Mutating a minibinder against a Paenibacillus GNAT family N-acetyltransferase

The binder covered a patch of the target, a GNAT family N-acetyltransferase from Paenibacillus, where a helix rich in tyrosine and phenylalanine was bordered by largely polar loops. All structures and changes in binding described here were computed from a model of the interface, and none was measured.

Target sequence: MNFTAIFNREHMDTEDLIKVINHIFETDKNKQWYWYIDNENMSLLENYYFFGYIKLIGSHGQELIIGKYLLEYDHLISWKLFLLDEKITKQLREFCSRLRNISPYAIYLPSEYDFVNDVFEAQKWKDVLKKLHKDFGDPVSAIPSMFAQKDDHWHSDGYFIDEL

Starting binder sequence: PKNLNQEEKEILVEEIKKDQIKTLKKYDLDDDELYDLMQKYRKILVDNGFTHSELVEAKDILMKAYREVKAQ

The two are predicted to dock like this:
Amino acid sequence: MNFTAIFNREHMDTEDLIKVINHIFETDKNKQWYWYIDNENMSLLENYYFFGYIKLIGSHGQELIIGKYLLEYDHLISWKLFLLDEKITKQLREFCSRLRNISPYAIYLPSEYDFVNDVFEAQKWKDVLKKLHKDFGDPVSAIPSMFAQKDDHWHSDGYFIDEL
Amino acid sequence: PKNLNQEEKEILVEEIKKDQIKTLKKYDLDDDELYDLMQKYRKILVDNGFTHSELVEAKDILMKAYREVKAQ
């Protein structure tokens, strides 16, 4: 069970979004981040339309997935470490804050939902919040205190909303 | 039902290609509308039992037709 962050991108045209992401991650200068292309004859925008999403791939198992309404950031760091290690929490929150010009908020949750990859029933920010509220109730207000008594089970810990 | 043979799958892709060409020539679709059209086609193919490799091949055909329409 790994760290996942969800961002709202529904207010941006996809071509403009790609330009902003390329600027943030310096994809023309930085070989640590590269776009997944199904084949070299398809543009990135064509991949978005025909696959229903596109991915920016980073080192250490990082992925930024661009869907119709949402961005999803996935990392191989365990959800338990995000909850319990304040240095890792701070580093991940600082990383996510780089996307503040796209989304004023991020949702942090364990990697058990497929909100972005459901291209046939694309979910909006409101739909995600409604589902998380149904499953967990209100968002967690403080990371360490809520989880001190929970086991390691991958779906038991709730979700956070962070203002970027 | 989802038991199309190879020839029937090729016919379905050709029918989708024709619909795509007609729609793109008739309408100036925005970003969301174009996305929705392409996911509609993908859903049709998935519902008819296309494998991942077959979907990739179909997407290549549809993208070539898309480029040809946009070049006009």

The 72-residue minibinder met this surface with its second and third helices. Helix 2 lay across target Y48, Y49 and F50 and reached T14 and K68, while helix 3 faced target N39, M42, E46, F50 and F51. Each trial was made from, and compared with, the best design so far, called the template.

1. L62I changed a helix 3 leucine that only grazed target F50. The mutation was predicted to be tolerated, with no clear gain, and the template stayed. Isoleucine made the same marginal contact, while binder K59 gained packing on target M42 and binder Y66 on target E46. Position 62 was probably too peripheral for its branching to matter.

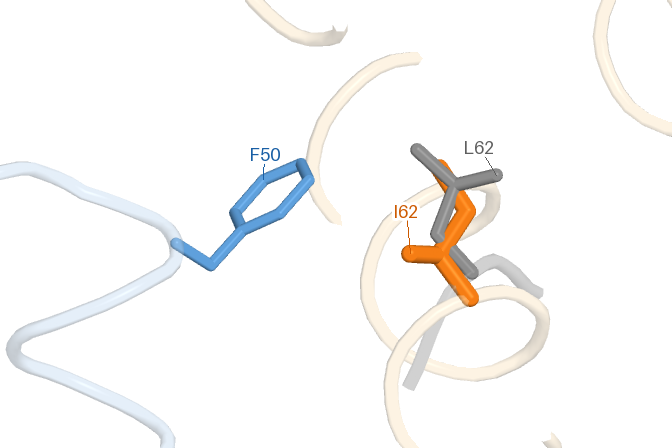
L62I beside target F50, with the old side chain in gray, the new one in orange and the target in blue. Dashes in these pictures mark polar contacts in a single prediction; the discussion ignores those that don't recur across predictions.

2. V46F/R67M replaced a helix 2 valine that brushed target F120 and a helix 3 arginine that formed a salt bridge with target E46 and a hydrogen bond to the backbone of target N41. The pair ranked far worse and was dropped. F46 packed against target F120 and M67 against target M42, but the binder shifted, and its D31 lost its hydrogen bonds to target T14. The new nonpolar contacts apparently could not replace the polar ones, though neither mutation could be blamed alone.

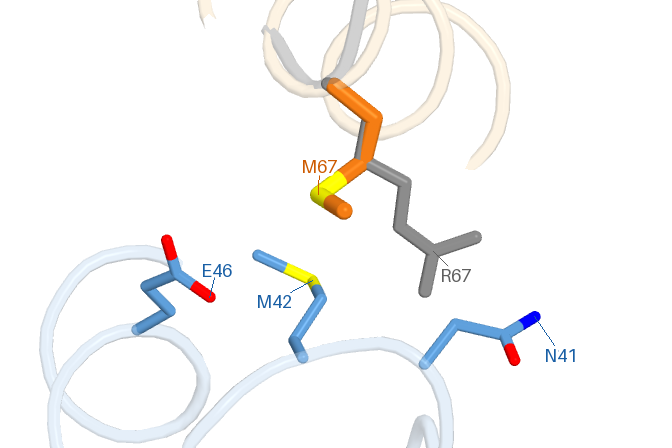
R67M with target N41, M42 and E46, the old binder laid onto the new pose.

3. L45F/M63F altered a helix 2 leucine with no consistent target contact and a helix 3 methionine lying against target M42, E46 and F50. The combination was computed to be favorable and became the template. F45 reached target F50, and F63 kept the methionine's partners while adding target Y49. Binder H52 and L55 also settled against target F51 and F50, respectively. Fuller packing around the aromatic patch was the likely benefit, but the two mutations' shares were not separated.

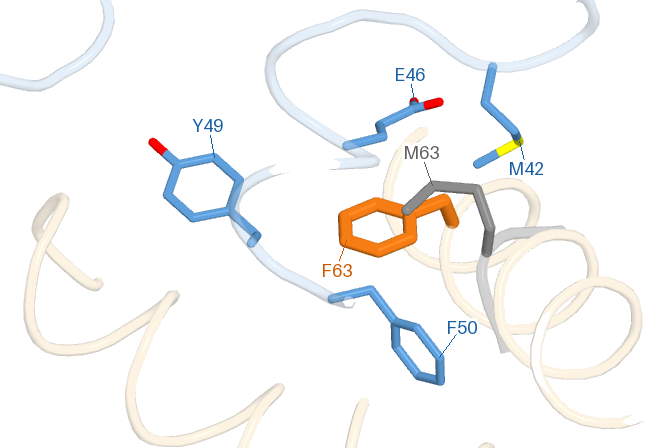
M63F with target M42, E46, Y49 and F50.

4. D31N removed the charge from a helix 2 aspartate that hydrogen-bonded to target Y49 and to both the side chain and backbone of target T14, while sitting near the like-charged target D13. The variant ranked worse and was not kept. Asparagine bonded to target D13 and Y49 but no longer to T14. A carboxylate accepts hydrogen bonds through both oxygens, and its hold on target T14 seemed to outweigh any repulsion from D13.

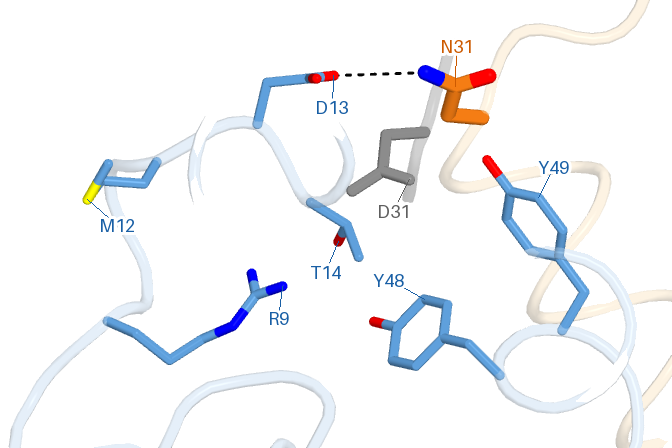
D31N among target R9, M12, D13, T14, Y48 and Y49.

5. D31L put a nonpolar side chain of similar size in place of the same aspartate, the partner of target T14 and Y49. It was predicted to be severely damaging, so D31 remained. The complex could not be modelled with confidence, leaving no reliable new contacts to read. Leucine's side chain cannot form hydrogen bonds, which may explain why it fared more poorly than asparagine.

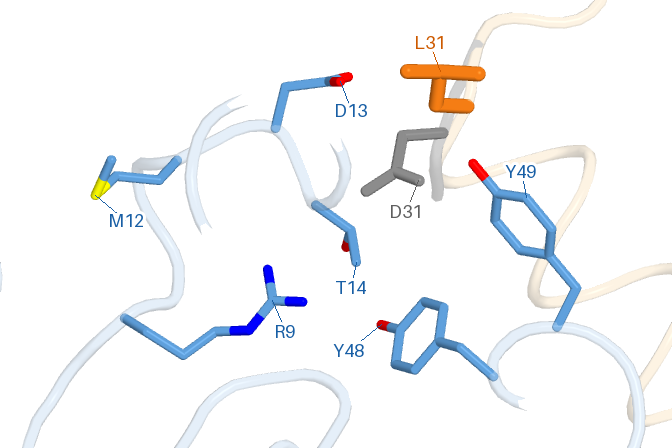
D31L laid onto the earlier design's pose, with target R9, M12, D13, T14, Y48 and Y49.

6. Y35H exchanged a helix 2 tyrosine that rested on target Y48, Y49, G52 and K68 and hydrogen-bonded to the G52 backbone. The change was computed to be unfavorable and was set aside. Histidine preserved the hydrogen bond but lost the packing on target Y49, and binder Q39, R42 and F45 lost contacts with target F50. The smaller, more polar ring probably filled this site less well.

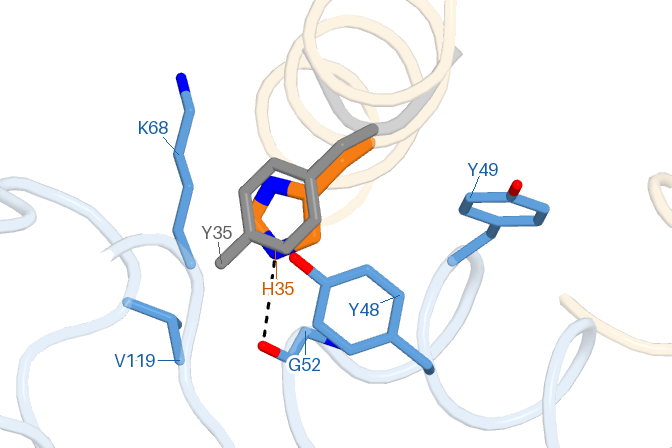
Y35H with target Y48, Y49, G52, K68 and V119.

7. K59V shortened a helix 3 lysine that lay along target M42, F50 and F51 and hydrogen-bonded to target N47. This design ranked better and became the template. Valine retained only the contacts with target F50 and F51, while binder M38 gained packing on target F50 and binder R42 moved from target F50 toward F51 and F120. A compact nonpolar group plausibly suited the phenylalanines better than a long, positively charged one.

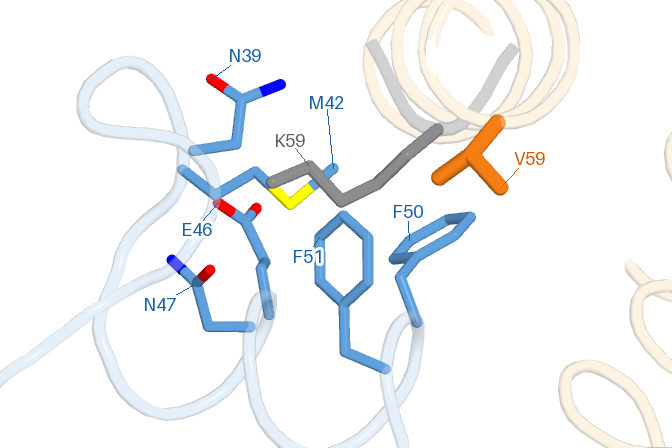
K59V with target N39, M42, E46, N47, F50 and F51.

8. D31F/L34A changed two helix 2 residues that both leaned on target Y49, with the aspartate also hydrogen-bonding to target T14 and Y49. Computed to be strongly unfavorable, the pair was discarded. F31 packed against target L45, Y48 and Y49, and A34 still touched Y49, but the aspartate's hydrogen bonds were gone. Their loss was the likeliest cause given the earlier results at position 31, although trimming the leucine may have contributed.

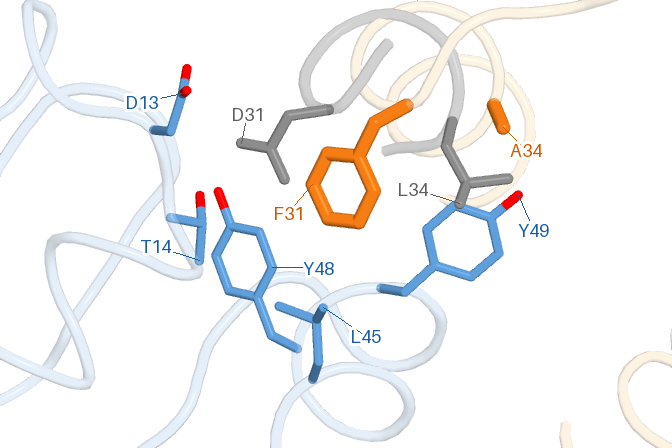
D31F/L34A with target D13, T14, L45, Y48 and Y49.

9. Q20W placed a tryptophan on helix 1, where the glutamine had only skimmed target F50. The prediction was that it was damaging, and the template was unchanged. Tryptophan found no lasting contact with the target. Elsewhere, binder R42 left target F51 and F120 for F50. The bulky ring may have acted indirectly, but the contacts did not clearly explain the result.

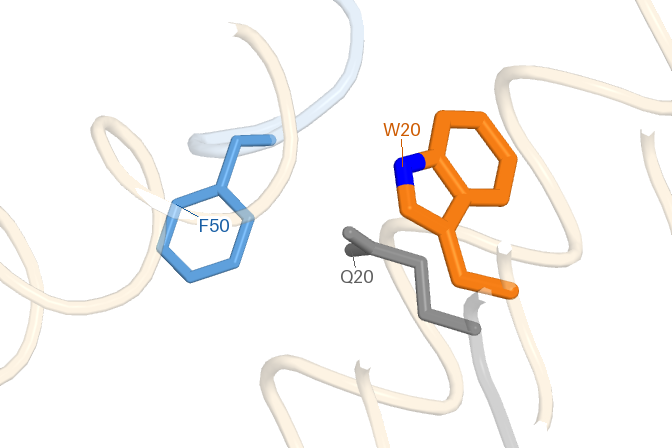
Q20W with target F50.

10. V59A trimmed the helix 3 valine that touched target F50 and F51. The mutation was predicted to be advantageous and was carried forward. Alanine sat against target M42 and F50. On helix 2, Y35 regained packing on target Y49 and Q39 a hydrogen bond to the target F50 backbone, although binder M38 and R42 gave up some contacts. A methyl group may have let both helices seat more comfortably than the branched valine had.

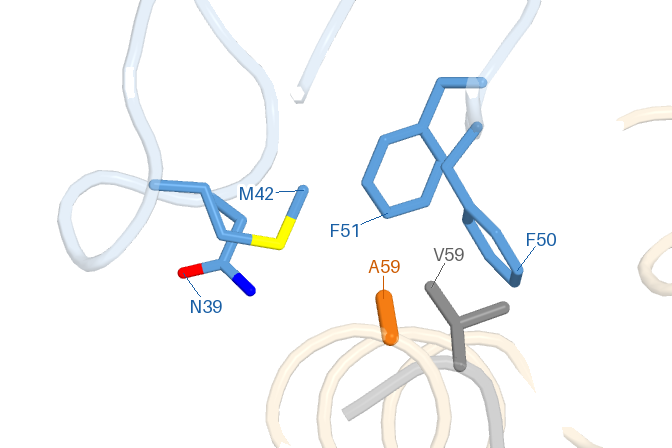
V59A with target N39, M42, F50 and F51.

11. L55M/A59P altered two helix 3 residues, a leucine resting on target F50 and the alanine against target M42 and F50. The result ranked far below the template and was dropped. M55 made only glancing contact with target F50 and F51, while P59 kept the alanine's partners. Proline lacks the backbone amide hydrogen that a helix uses, so strain in helix 3 was a plausible cause, perhaps compounded by looser packing at position 55.

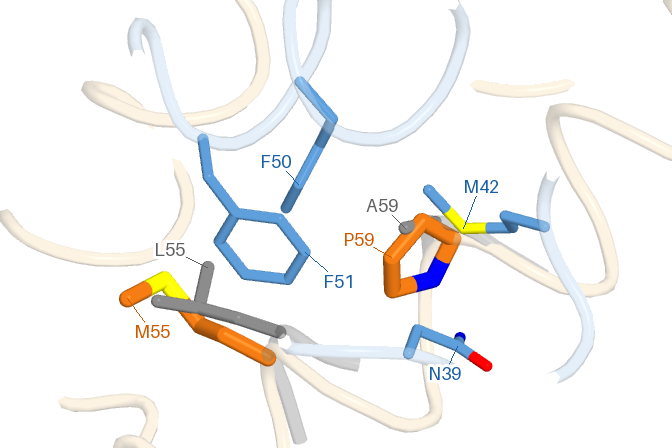
L55M/A59P with target N39, M42, F50 and F51.

12. A59E introduced a longer, acidic side chain where alanine met target M42 and F50. It ranked about level with the template, which kept its alanine. Glutamate only brushed target F50 and F51, and contacts elsewhere were traded, with binder M38 gaining target F50 as binder F45 lost it. Size alone therefore did not seem to govern position 59, and the flexible glutamate may have stayed largely clear of the interface.

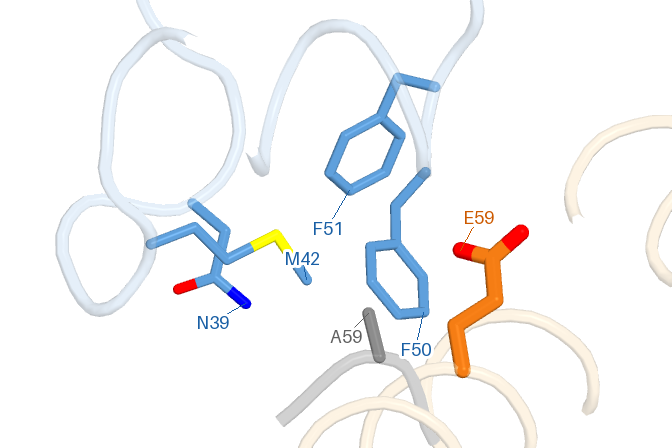
A59E with target N39, M42, F50 and F51.

13. D60Q/R67K replaced two polar residues on helix 3, the aspartate hydrogen-bonded to target N39 and the arginine paired with target E46. Together they were computed to be neutral and were not adopted. Q60 maintained the bond to target N39 and added packing on target M42, and K67 maintained the salt bridge. These positions appeared to accept substitutes that could do the same chemistry.

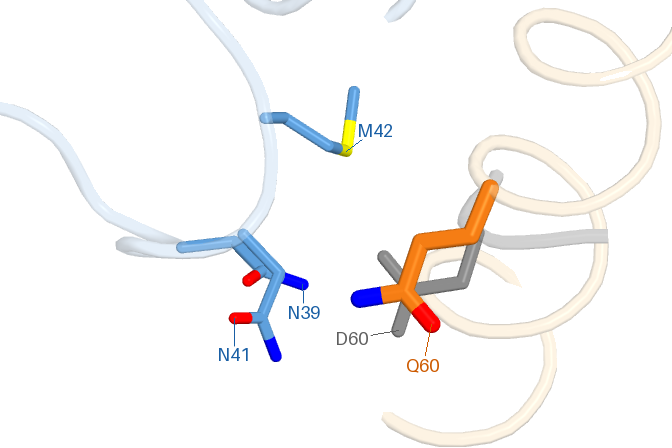
D60Q with target N39, N41 and M42.

14. Y35F removed the hydroxyl from the helix 2 tyrosine that bonded to the target G52 backbone and lay against target Y48, Y49, G52 and K68. The mutation was predicted to be tolerated, without displacing the template. Phenylalanine lost the hydrogen bond but kept all of the packing. Since histidine had kept the bond and still ranked worse, the six-membered aromatic ring looked like the important feature.

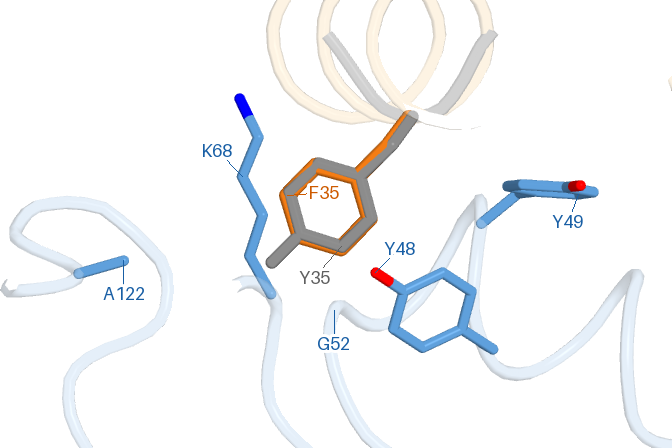
Y35F with target Y48, Y49, G52, K68 and A122.

15. Y66H changed a helix 3 tyrosine that was just within reach of target E46. The ranking was essentially unchanged, and the template stood. Histidine made no persistent contact with the target, suggesting that the tyrosine's slight touch had contributed little.

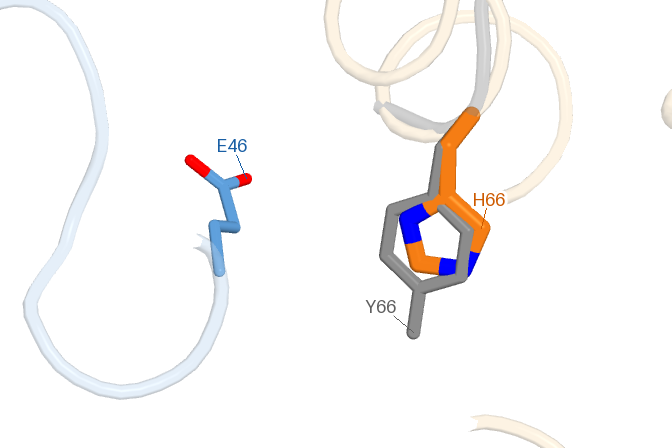
Y66H with target E46.

16. A59K/Y66P restored lysine where alanine touched target M42 and F50, and put proline in place of the tyrosine bordering target E46. The pair was computed to be highly unfavorable and was rejected. K59 formed a salt bridge with target D38, bonded to target N47 and packed against target M42, F50 and F51, while P66 had no stable partner. Binder Y35, H52 and V56 lost their contacts with target Y49, D38 and N39, respectively. Proline probably disturbed helix 3, and lysine had already ranked below valine, so both mutations may have contributed.

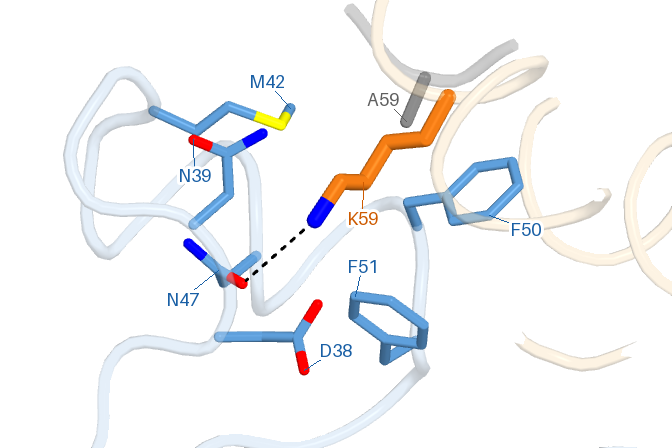
A59K with target D38, N39, M42, N47, F50 and F51.

The best design was the template from trial 10, which carried L45F/K59A/M63F relative to the start. It ranked far better than the starting binder, and its interface was predicted with confidence.

Final binder sequence: PKNLNQEEKEILVEEIKKDQIKTLKKYDLDDDELYDLMQKYRKIFVDNGFTHSELVEAADILFKAYREVKAQ

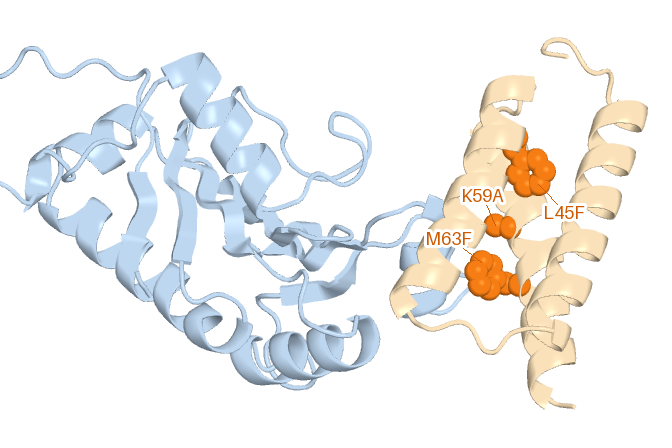
The whole final complex, with the target in pale blue, the binder in pale orange and the side chains that differ from the start as orange spheres.

The predictions favored a binder that packed closely around target Y48, Y49, F50, F51 and M42. Binder position 35 did best with tyrosine or phenylalanine, and phenylalanines at 45 and 63 were favorable when introduced together. At position 59, alanine was preferred to valine and valine to lysine, although glutamate matched alanine.

Around that core, the predictions favored polar anchors on the binder: above all an aspartate at 31 for target T14 and Y49, and probably an arginine or lysine at 67 for target E46. Aspartate or glutamine at 60 could bond to target N39, and the marginal positions 62 and 66 accepted isoleucine and histidine, respectively, without gain. The computed results argued against trading the polar anchors for hydrophobic side chains, against histidine at 35 and against tryptophan at 20. Prolines in helix 3 also looked best avoided, though each was tried only alongside another mutation.